A phenylalanine in a surface loop is the most distinctive feature of the site examined here: a large hydrophobic ring among small, polar and charged neighbours. It belongs to the PH domain of mouse DCC-interacting protein 13-alpha, an adaptor protein also known as APPL1. The binder is a nanobody. The binding effects and structures described here were computed, not measured at the bench.

Target sequence: LTRKAGYLNARNKTGLVSSTWDRQFYFTQGGNLMSQARGDVAGGLAMDIDNCSVMAVDCEDRRYCFQITSFDGKKSSILQAESKKDHEEWICTINNISK

Starting nanobody: QVQLVESGGGLVQAGGSLRLSCAASGNLSNILAMGWYRQTPGSQRELVATIFGNLFGYAGNTNYVDSVKGRFTISGDNAKNTVYLQMSSLKPEDTAVYYCNLNKLDDTTDEVDDYWGQGTQVTVSS

Backbone model:
């Protein structure tokens, strides 16, 4: 399947050992991952996920994290799903789109 | 700091093959991707191929531009910290300086740092 929407926590690293995690709504649209921050009416482009790489990662002792890397390696995002099921579904969905 | 050293370029006849090598050294933690680009005089560098993941033998997904699909193969050897570009069925249009590129996540931010080699010339004669 190639459609999914839901909340993810996005990492924003603020120093060598510090990060904030910002809960935002994400949805897939064609070959793009879109996000809609804090009540914005229109979503914005988070990442072009055509030909991307997605993988589960361990991050800061948090469960259900994954990393998306753009087709040329120039952009990367670390996101956290809210459950094991959502973690698996997000990775599967992004993989299906990336092909 | 990361250093990249390309080798394997040269003069080859159309239809021939070459293998480029890129040896990486320095701080190789948190690698996102390595890749090959090429550039002709008067043009911007163009992506040729990407290999995703760590040098630790995770030759995961690869990505190629359409013009080289089926002719070029990117691969890695983690024991040598080296990425290769096997080029086959070479055409005069493949003549360019080929650059190795490495992308890694910065240690203190979520920014991507990129590193480039000095380039190796590939010349394909007709």
């Amino acid at each position: 399947l190639t459609r999914k929407a839901g909340y993810l926590n996005a990492r924003n690293k603020t120093g060598l050992v510090s990060s904030t995690w910002d809960r935002q709504f994400y949805f897939t649209q064609g070959g793009n991952l879109m996000s809609q921050a804090r009540g914005d009416v229109a979503g914005g482009l988070a990442m072009d996920i055509d030909n991307c790489s997605v993988m589960a990662v361990d991050c800061e002792d948090r469960r259900y994290c994954f990393q998306i890397t753009s087709f040329d390696g120039k952009k990367s995002s670390i996101l956290q799903a809210e459950s094991k099921k959502d973690h698996e579904e997000w990775i599967c969905t992004i993989n299906n789109i990336s092909k | 700091q990361v250093q990249l050293v390309e080798s394997g370029g040269g003069l080859v006849q159309a239809g021939g093959s070459l293998r480029l090598s890129c040896a990486a050294s320095g701080n190789l933690s948190n690698i996102l991707a390595m890749g090959w680009y090429r550039q002709t005089p008067g043009s911007q560098r163009e992506l040729v191929a990407t290999i995703f993941g760590n040098l630790f033998g995770y030759a995961g997904n690869t990505n190629y531009v359409d013009s080289v699909k089926g002719r070029f193969t990117i691969s890695g050897d983690n024991a040598k910290n080296t990425v290769y570009l096997q080029m086959s069925s070479l055409k005069p249009e493949d003549t360019a300086v080929y650059y190795c590129n490495l992308n890694k996540l910065d240690d203190t931010t979520d920014e991507v740092d990129d590193y480039w080699g000095q380039g190796t010339q590939v010349t394909v004669s007709s």

Residues were numbered sequentially along each chain shown, so the nanobody numbers follow no antibody scheme. The phenylalanine is target Phe71, in the loop running from Ser70 to Lys74. Beside it lie strand residues Gln67, Thr69, Lys75 and Ser76, and a second strand, Arg11 to Gly15, leads into Leu16.

In the starting model, binder Phe52 and Leu47 packed against target Phe71, and binder Thr50 hydrogen-bonded to its backbone. The long CDR3 covered the rest. Binder Asn101, Asn103 and Asp114 engaged target Lys74, Thr108 paired backbone to backbone with Gly15, and Asp110 formed a salt bridge with Arg11. This design was the first baseline.

## Candidate 1: A33T and V112W

With A33T and V112W introduced together, the baseline was predicted to bind the target far less strongly. Binder Ala33, in CDR1, had only grazed target Gly73, whereas Val112, in CDR3, had packed against Lys74 and Lys75. The variant's position on the target could not be modelled reliably, so its new contacts are unknown. Tryptophan is much bulkier than valine and may not have fitted beside the two lysines, but the pair was not separated. The baseline stayed unchanged.

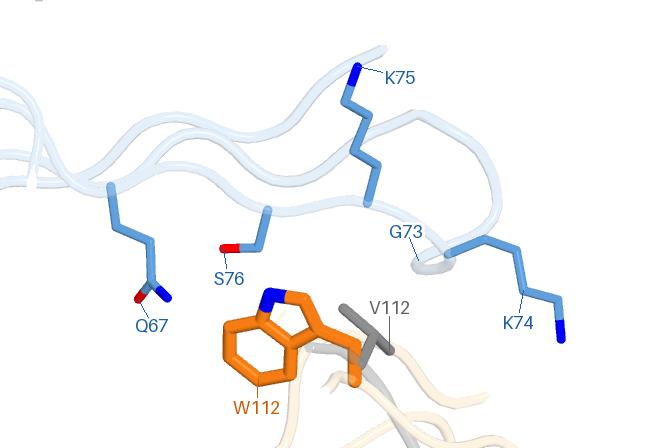
V112W, with the old side chain in gray, the new one in orange and target residues including Lys74 and Lys75 in blue, laid onto the earlier design's pose. These views use one predicted model apiece and draw its polar contacts as dashes; the discussion ignores those that don't recur across predictions.

## Candidate 2: L32E, N103D, D107N and T109I

The thing to know about L32E, N103D, D107N and T109I as a set is that it was predicted to weaken the interaction with the target greatly. In the baseline, CDR1 residue Leu32 packed on target Ser76. Asn103 hydrogen-bonded to the backbone of Asp72 and to Lys74, and lay against Gly73. Asp107 and Thr109 made only slight contact near Lys13. No dependable arrangement emerged for the variant. One plausible contributor is N103D, which put a negative charge close to target Asp72, though no single replacement can be blamed. The baseline was kept.

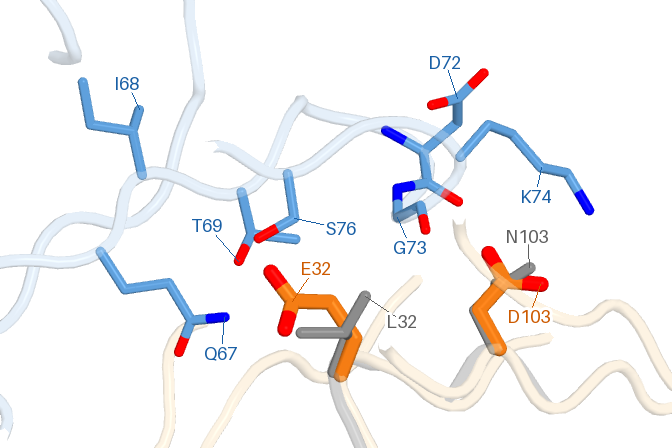
L32E and N103D laid onto the earlier design's pose, with target Asp72, Gly73, Lys74 and Ser76 among the residues drawn.

## Candidate 3: N101H and L105R

Judged against the baseline, the variant carrying N101H and L105R had a far looser predicted hold on the target. Binder Asn101 had hydrogen-bonded to target Lys74. Leu105, also in CDR3, had lightly touched Arg11, Gln67 and Ile78. The model could not settle on a placement for the edited nanobody. L105R set a positive charge near target Arg11, where repulsion is a reasonable suspicion, but N101H changed at the same time. Neither replacement was carried forward.

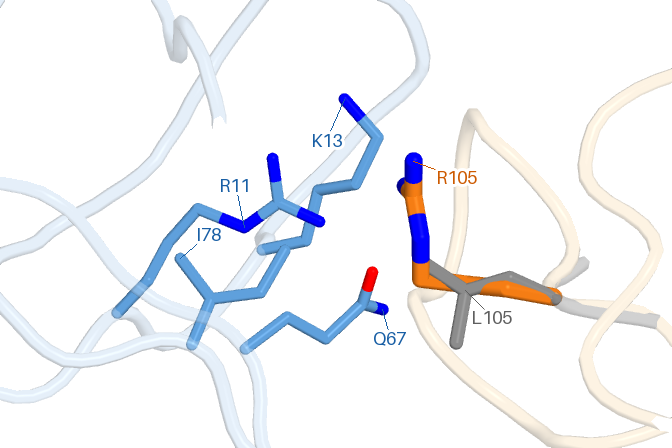
L105R laid onto the earlier design's pose, near target Arg11, Lys13, Gln67 and Ile78.

## Candidate 4: D107P

Edited by D107P alone, the baseline was predicted to bind the target far less strongly. Binder Asp107, in CDR3, had made only faint contact with target Lys13 and Leu16, and the variant had no trustworthy pose from which to read a replacement. So little contact does not account for so large a fall. Proline restricts the backbone, so the effect may have come through the shape of the loop. The starting design remained the baseline.

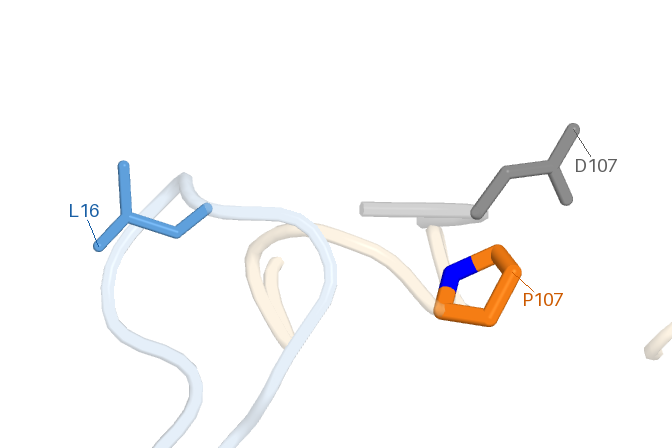
D107P, shown with target Leu16.

## Candidate 5: L32Y, N101D, N103S and D107N

The thing to know about the combination L32Y, N101D, N103S and D107N is that, by prediction, it severely weakened the interaction with the target. It altered four places at once: Leu32 on target Ser76, Asn101 on Lys74, Asn103 across Asp72 to Lys74, and Asp107 near Lys13 and Leu16. Where these side chains would go afterwards remained unresolved. Serine is shorter than asparagine and lacks its amide, so N103S may have given up hydrogen bonds in the 72–74 loop. The share owed to each replacement is unknown, and none was retained.

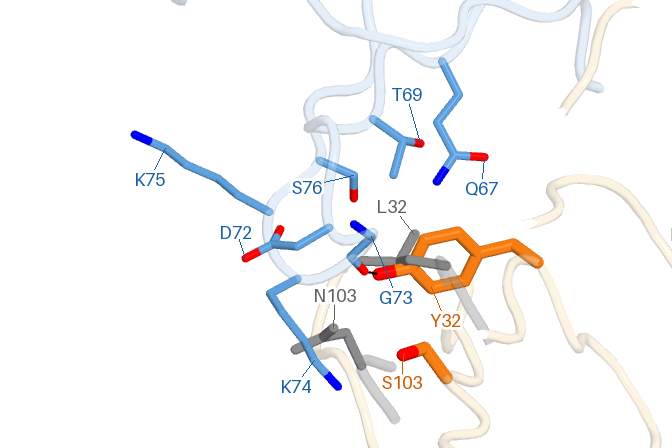
L32Y and N103S, with target Asp72, Gly73, Lys74 and Ser76 among the residues drawn.

## Candidate 6: D107L and T108N

Judged against the baseline, the D107L and T108N variant's predicted hold on the target was far looser. Binder Thr108 had paired with target Gly15 through the backbones of both chains, and had also packed against Gly15 and Leu16. Its neighbour Asp107 had only brushed Lys13 and Leu16. The edited loop could not be placed with confidence. D107L removed a negative charge near the positively charged Lys13, which may have contributed, although T108N was not tested separately. The baseline did not change.

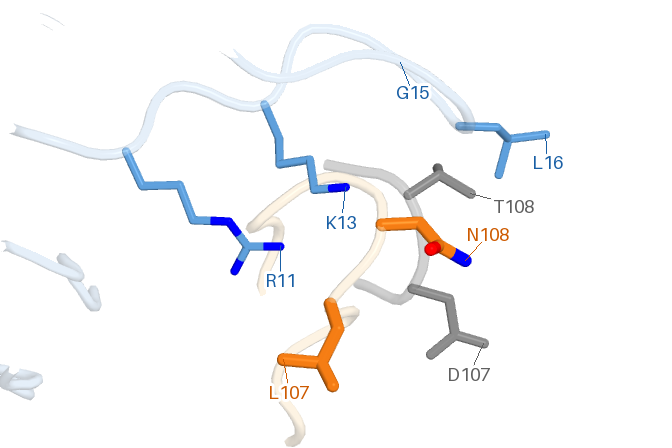
D107L and T108N, shown with target Arg11, Lys13, Gly15 and Leu16.

## Candidate 7: L32F, T50V, F52D and D107R

Once L32F, T50V, F52D and D107R were introduced, the baseline was predicted to bind the target far less strongly. The set reached into CDR2, where Thr50 had hydrogen-bonded to the backbone of target Phe71 and Phe52 had packed on Ser53, Thr69, Ser70 and Phe71. Leu32 had rested on Ser76, and Asp107 had touched Lys13 and Leu16. The model offered no firm replacement for these contacts. F52D placed a charged side chain where a hydrophobic one had met Phe71, a likely but unisolated cost. All four replacements were dropped.

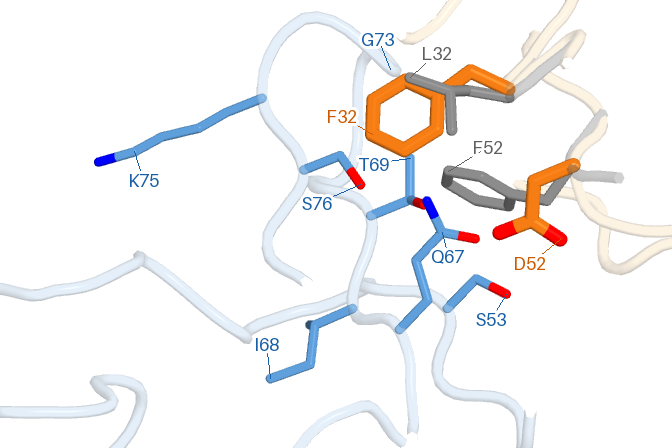
L32F and F52D laid onto the earlier design's pose, with target Ser53, Thr69 and Ser76 among the residues drawn.

## Candidate 8: N101F, N103G, D107Y and D114N

The thing to know about N101F, N103G, D107Y and D114N together is that they were predicted to weaken the interaction with the target by a wide margin. Three of the altered CDR3 residues had met target Lys74: Asn101 and Asn103 through hydrogen bonds, and Asp114 through a salt bridge. Asp107 had made its usual slight contact with Lys13 and Leu16. The variant's pose was too uncertain to interpret. Asparagine carries no charge, so D114N could not preserve the salt bridge, but its separate effect was not shown. The baseline stood.

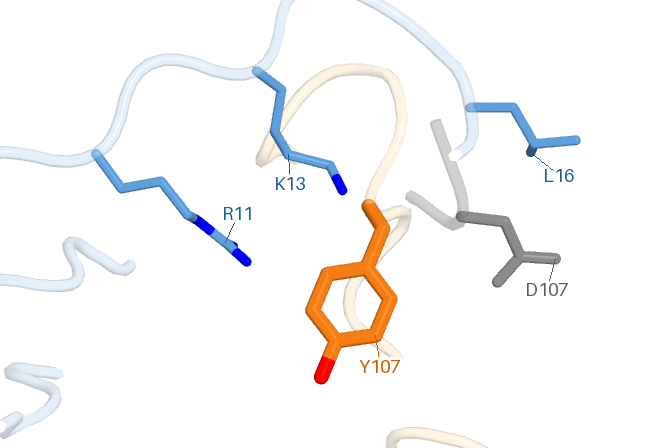
D107Y, shown with target Arg11, Lys13 and Leu16.

## Candidate 9: L32Y, L105I, T108S and D110P

Judged against the baseline, the variant with L32Y, L105I, T108S and D110P was predicted to have a far looser hold on the target. Binder Asp110 had formed a salt bridge with target Arg11, hydrogen-bonded to the backbone of Lys13 and packed on that lysine. Thr108 had held Gly15 and Leu16, Leu32 had packed on Ser76, and Leu105 had made light contacts. None could be traced reliably after editing. Proline cannot supply the acid that paired with Arg11, which makes D110P a suspect rather than a proven cause. The baseline was retained.

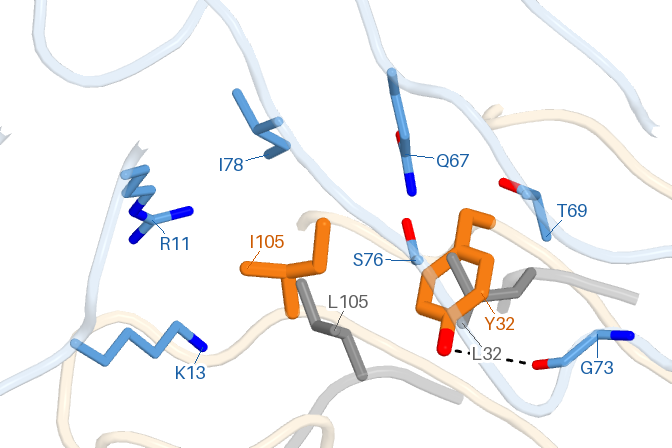
L32Y and L105I, with target Arg11, Gln67, Ser76 and Ile78 among the residues drawn.

## Candidate 10: L32F, F52S, T108I and V112I

Carrying L32F, F52S, T108I and V112I, the baseline was predicted to bind the target far less strongly. The replacements were spread over all three CDRs, affecting Leu32 at target Ser76, Phe52 around Phe71, Thr108 at Gly15 and Leu16, and Val112 at Lys74 and Lys75. The resulting complex could not be defined. F52S exchanged a hydrophobic side chain for a small polar one beside Phe71, which may have cost favourable packing. The other three changes prevent a firmer conclusion, and the baseline remained as before.

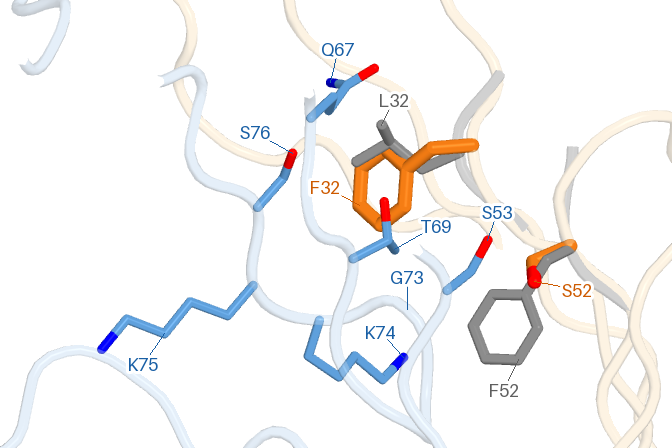
L32F and F52S laid onto the earlier design's pose, with target Ser53, Thr69 and Ser76 among the residues drawn.

## Candidate 11: D110K

The thing to know about D110K is that it was predicted to weaken the interaction with the target greatly. This was a single replacement, so the effect belongs to position 110. Binder Asp110 had paired with target Arg11 and had both hydrogen-bonded to the backbone of Lys13 and packed on it. The variant yielded no reliable set of contacts. Lysine reversed the charge, probably turning attraction to Arg11 into repulsion. Asp110 was kept in the baseline.

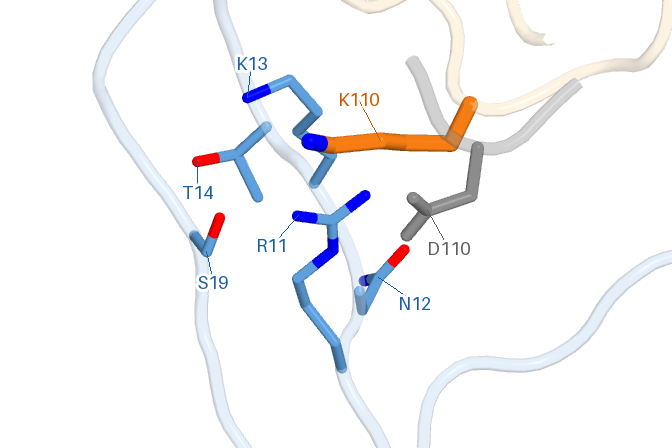
D110K laid onto the earlier design's pose, near target Arg11, Asn12, Lys13, Thr14 and Ser19.

## Candidate 12: L105I

Judged against the baseline, the L105I variant's predicted hold on the target was far looser. Binder Leu105 had touched target Arg11, Gln67 and Ile78 only lightly, and no credible pose showed what isoleucine did instead. The two side chains are alike in size and hydrophobic character, so neither simple chemistry nor the contacts explain the scale of the loss. Leu105 remained in the baseline.

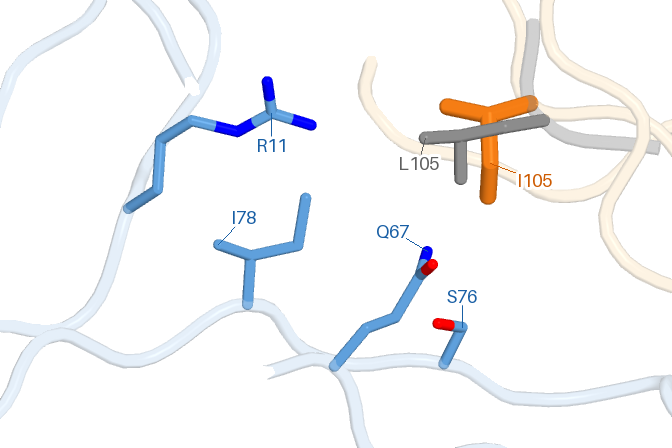
L105I, shown with target Arg11, Gln67, Ser76 and Ile78.

## Candidate 13: T108I

With T108I as its only replacement, the baseline was predicted to bind the target less strongly, a plain loss. Here the complex could be modelled. Binder Thr108 had paired with the backbone of target Gly15 and packed on Gly15 and Leu16, whereas Ile108 only skimmed Lys13 and Gly15. A new hydrogen bond from the backbone of binder Asp107 to Lys13 did not make up the difference. Exchanging a polar side chain for a purely hydrophobic one may have suited this stretch poorly. Thr108 was kept.

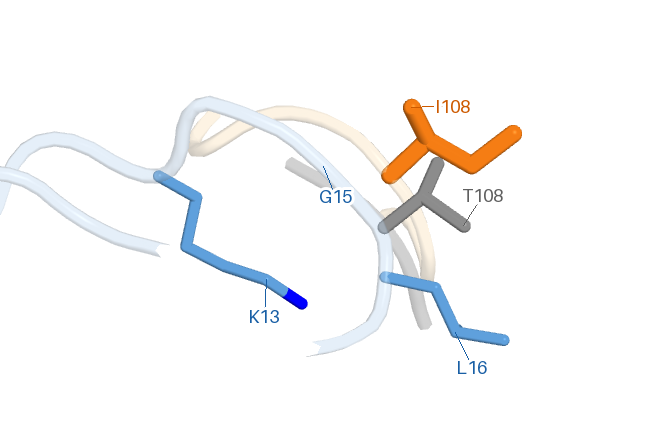
T108I, shown with target Lys13, Gly15 and Leu16.

## Candidate 14: F52V

The thing to know about F52V is that it was predicted to strengthen the interaction with the target, and plainly so. Val52 still packed on target Ser53, Thr69 and Phe71, giving up only Ser70. Elsewhere, binder Leu32 gained packing on Thr69, Asn61 hydrogen-bonded to the backbone of Cys52, and Asn63 hydrogen-bonded to Asn51. Leu47 lost its packing on Asp72. Valine is smaller but still hydrophobic, which may have let neighbouring residues approach without sacrificing the contact with Phe71. F52V was carried forward, and the edited design became the new baseline.

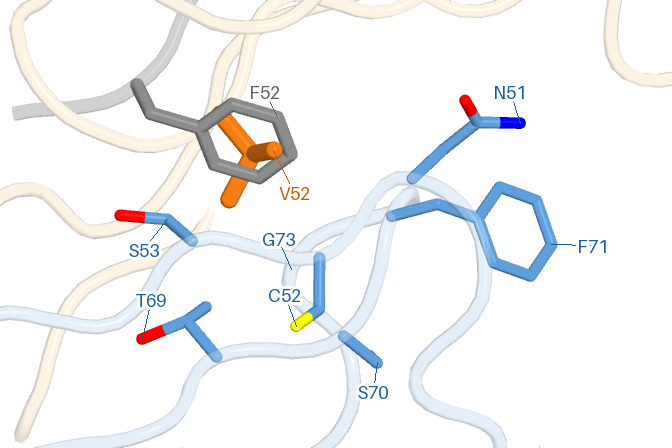
F52V, with target Ser53, Thr69, Ser70 and Phe71 among the residues drawn.

## Candidate 15: T108R and D114E

Judged against the baseline, the T108R and D114E variant had a firmer predicted hold on the target, again by a plain margin. In the F52V model, Thr108 had packed only on target Leu16. Arg108 packed on Gly15 and Leu16, with a backbone-to-backbone hydrogen bond to Gly15. Glu114 packed on Lys74 in place of Asp114's salt bridge, while binder Asn101 and Asn103 lost their contacts with that lysine. The gains at Gly15 may have outweighed the losses at Lys74, but the credit cannot be divided between the two replacements. Both entered the new baseline.

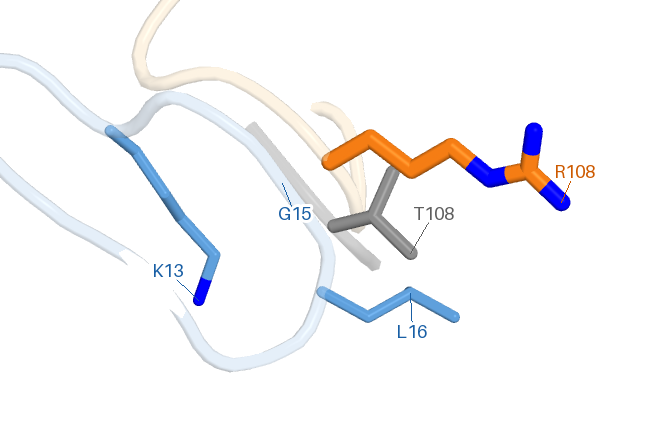
T108R, shown with target Lys13, Gly15 and Leu16.

## Candidate 16: D107P

When D107P was introduced into this newer baseline, the design was predicted to bind the target less strongly, a plain loss. Asp107 had lightly touched target Lys13, Gly15 and Leu16. Pro107 made a backbone hydrogen bond to Lys13, but binder Arg108 lost its backbone pairing with Gly15, and Asp110 lost its hydrogen bond to the backbone of Lys13. Proline's restricted backbone may have shifted its neighbours. The baseline kept Asp107.

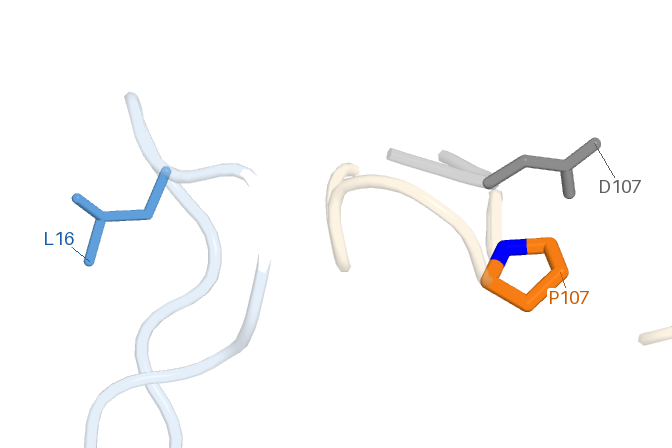
D107P in the later design, shown with target Leu16.

## Candidate 17: T50K and V112W

The thing to know about T50K combined with V112W is that the pair was predicted to weaken the interaction with the target greatly. Binder Thr50 had hydrogen-bonded to the backbone of target Phe71 and packed on Asp72, while Val112 had packed on Lys74. Neither new side chain could be located confidently. Lysine is longer than threonine and charged, so it may not have fitted the same place, but V112W could equally have been responsible. The baseline was unaltered.

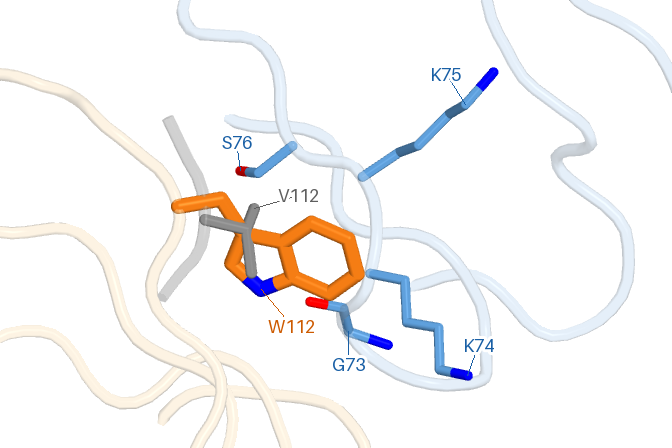
V112W laid onto the earlier design's pose, near target Gly73, Lys74, Lys75 and Ser76.

## Candidate 18: N54G, D106S, D107P and T109R

Judged against the baseline, the variant with N54G, D106S, D107P and T109R had a firmer predicted hold on the target, by a plain margin. Binder positions 54 and 106 had no steady target contact before or after. Pro107 kept the light contacts of Asp107 with target Lys13, Gly15 and Leu16. The clearest local change was at position 109, where threonine had grazed Lys13 and arginine packed on Thr14. That added contact may have helped, but the four replacements were not separated. All were carried forward.

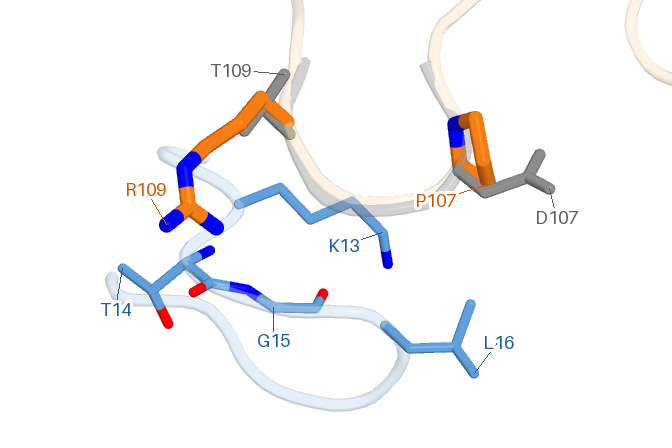
D107P and T109R, shown with target Lys13, Thr14, Gly15 and Leu16.

## The resulting design

This last design was the overall best, with predicted binding far stronger than that of the starting nanobody. It combined F52V, N54G, D106S, D107P, T108R, T109R and D114E.

Final nanobody: QVQLVESGGGLVQAGGSLRLSCAASGNLSNILAMGWYRQTPGSQRELVATIVGGLFGYAGNTNYVDSVKGRFTISGDNAKNTVYLQMSSLKPEDTAVYYCNLNKLSPRRDEVDEYWGQGTQVTVSS

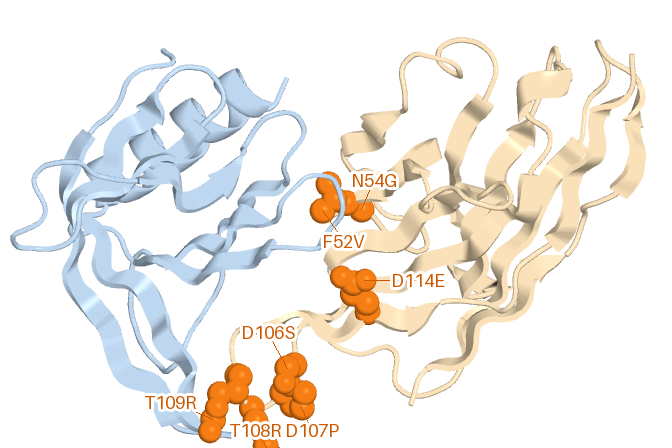
The whole final complex, with the target in pale blue, the binder in pale orange and the side chains that differ from the start as orange spheres.

## What the site asks of a binder

Around target Phe71, the predictions favored a compact hydrophobic side chain at binder position 52. Valine improved on phenylalanine when tested alone, whereas aspartate and serine appeared only in failing combinations. Thr50 supplied a hydrogen bond to the backbone of Phe71, and sets containing valine or lysine there fared badly. Leu32 and Leu47 added hydrophobic packing, while Asn61 and Asn63 reached Cys52 and Asn51. Every set that changed Leu32 lost, though never in isolation.

Along the Arg11–Leu16 stretch, the clearest requirement was an acid at position 110, facing Arg11 and Lys13; reversing its charge was heavily penalized. At position 108, isoleucine alone was unfavorable, while arginine was accepted alongside D114E. Arginine at 109 belonged to a successful set, but its own value is unproven. Proline at 107 lost twice alone and succeeded only in company, so it should not be treated as a general improvement. Leu105 is best left in place, even though its light contacts do not reveal why.

Near Lys74, the predictions accepted glutamate at position 114 within a winning pair, and the neutral asparagine appeared only in a losing set. Val112 is the safer choice beside this lysine, since both sets with tryptophan and the one with isoleucine failed. Asn103 still served the backbone of Asp72 in the final model, but its contact with Lys74, like that of Asn101, proved dispensable there. Overall, the predictions favor modest hydrophobic packing at Phe71, a preserved acid opposite Arg11, and caution with bulky or charge-reversing replacements.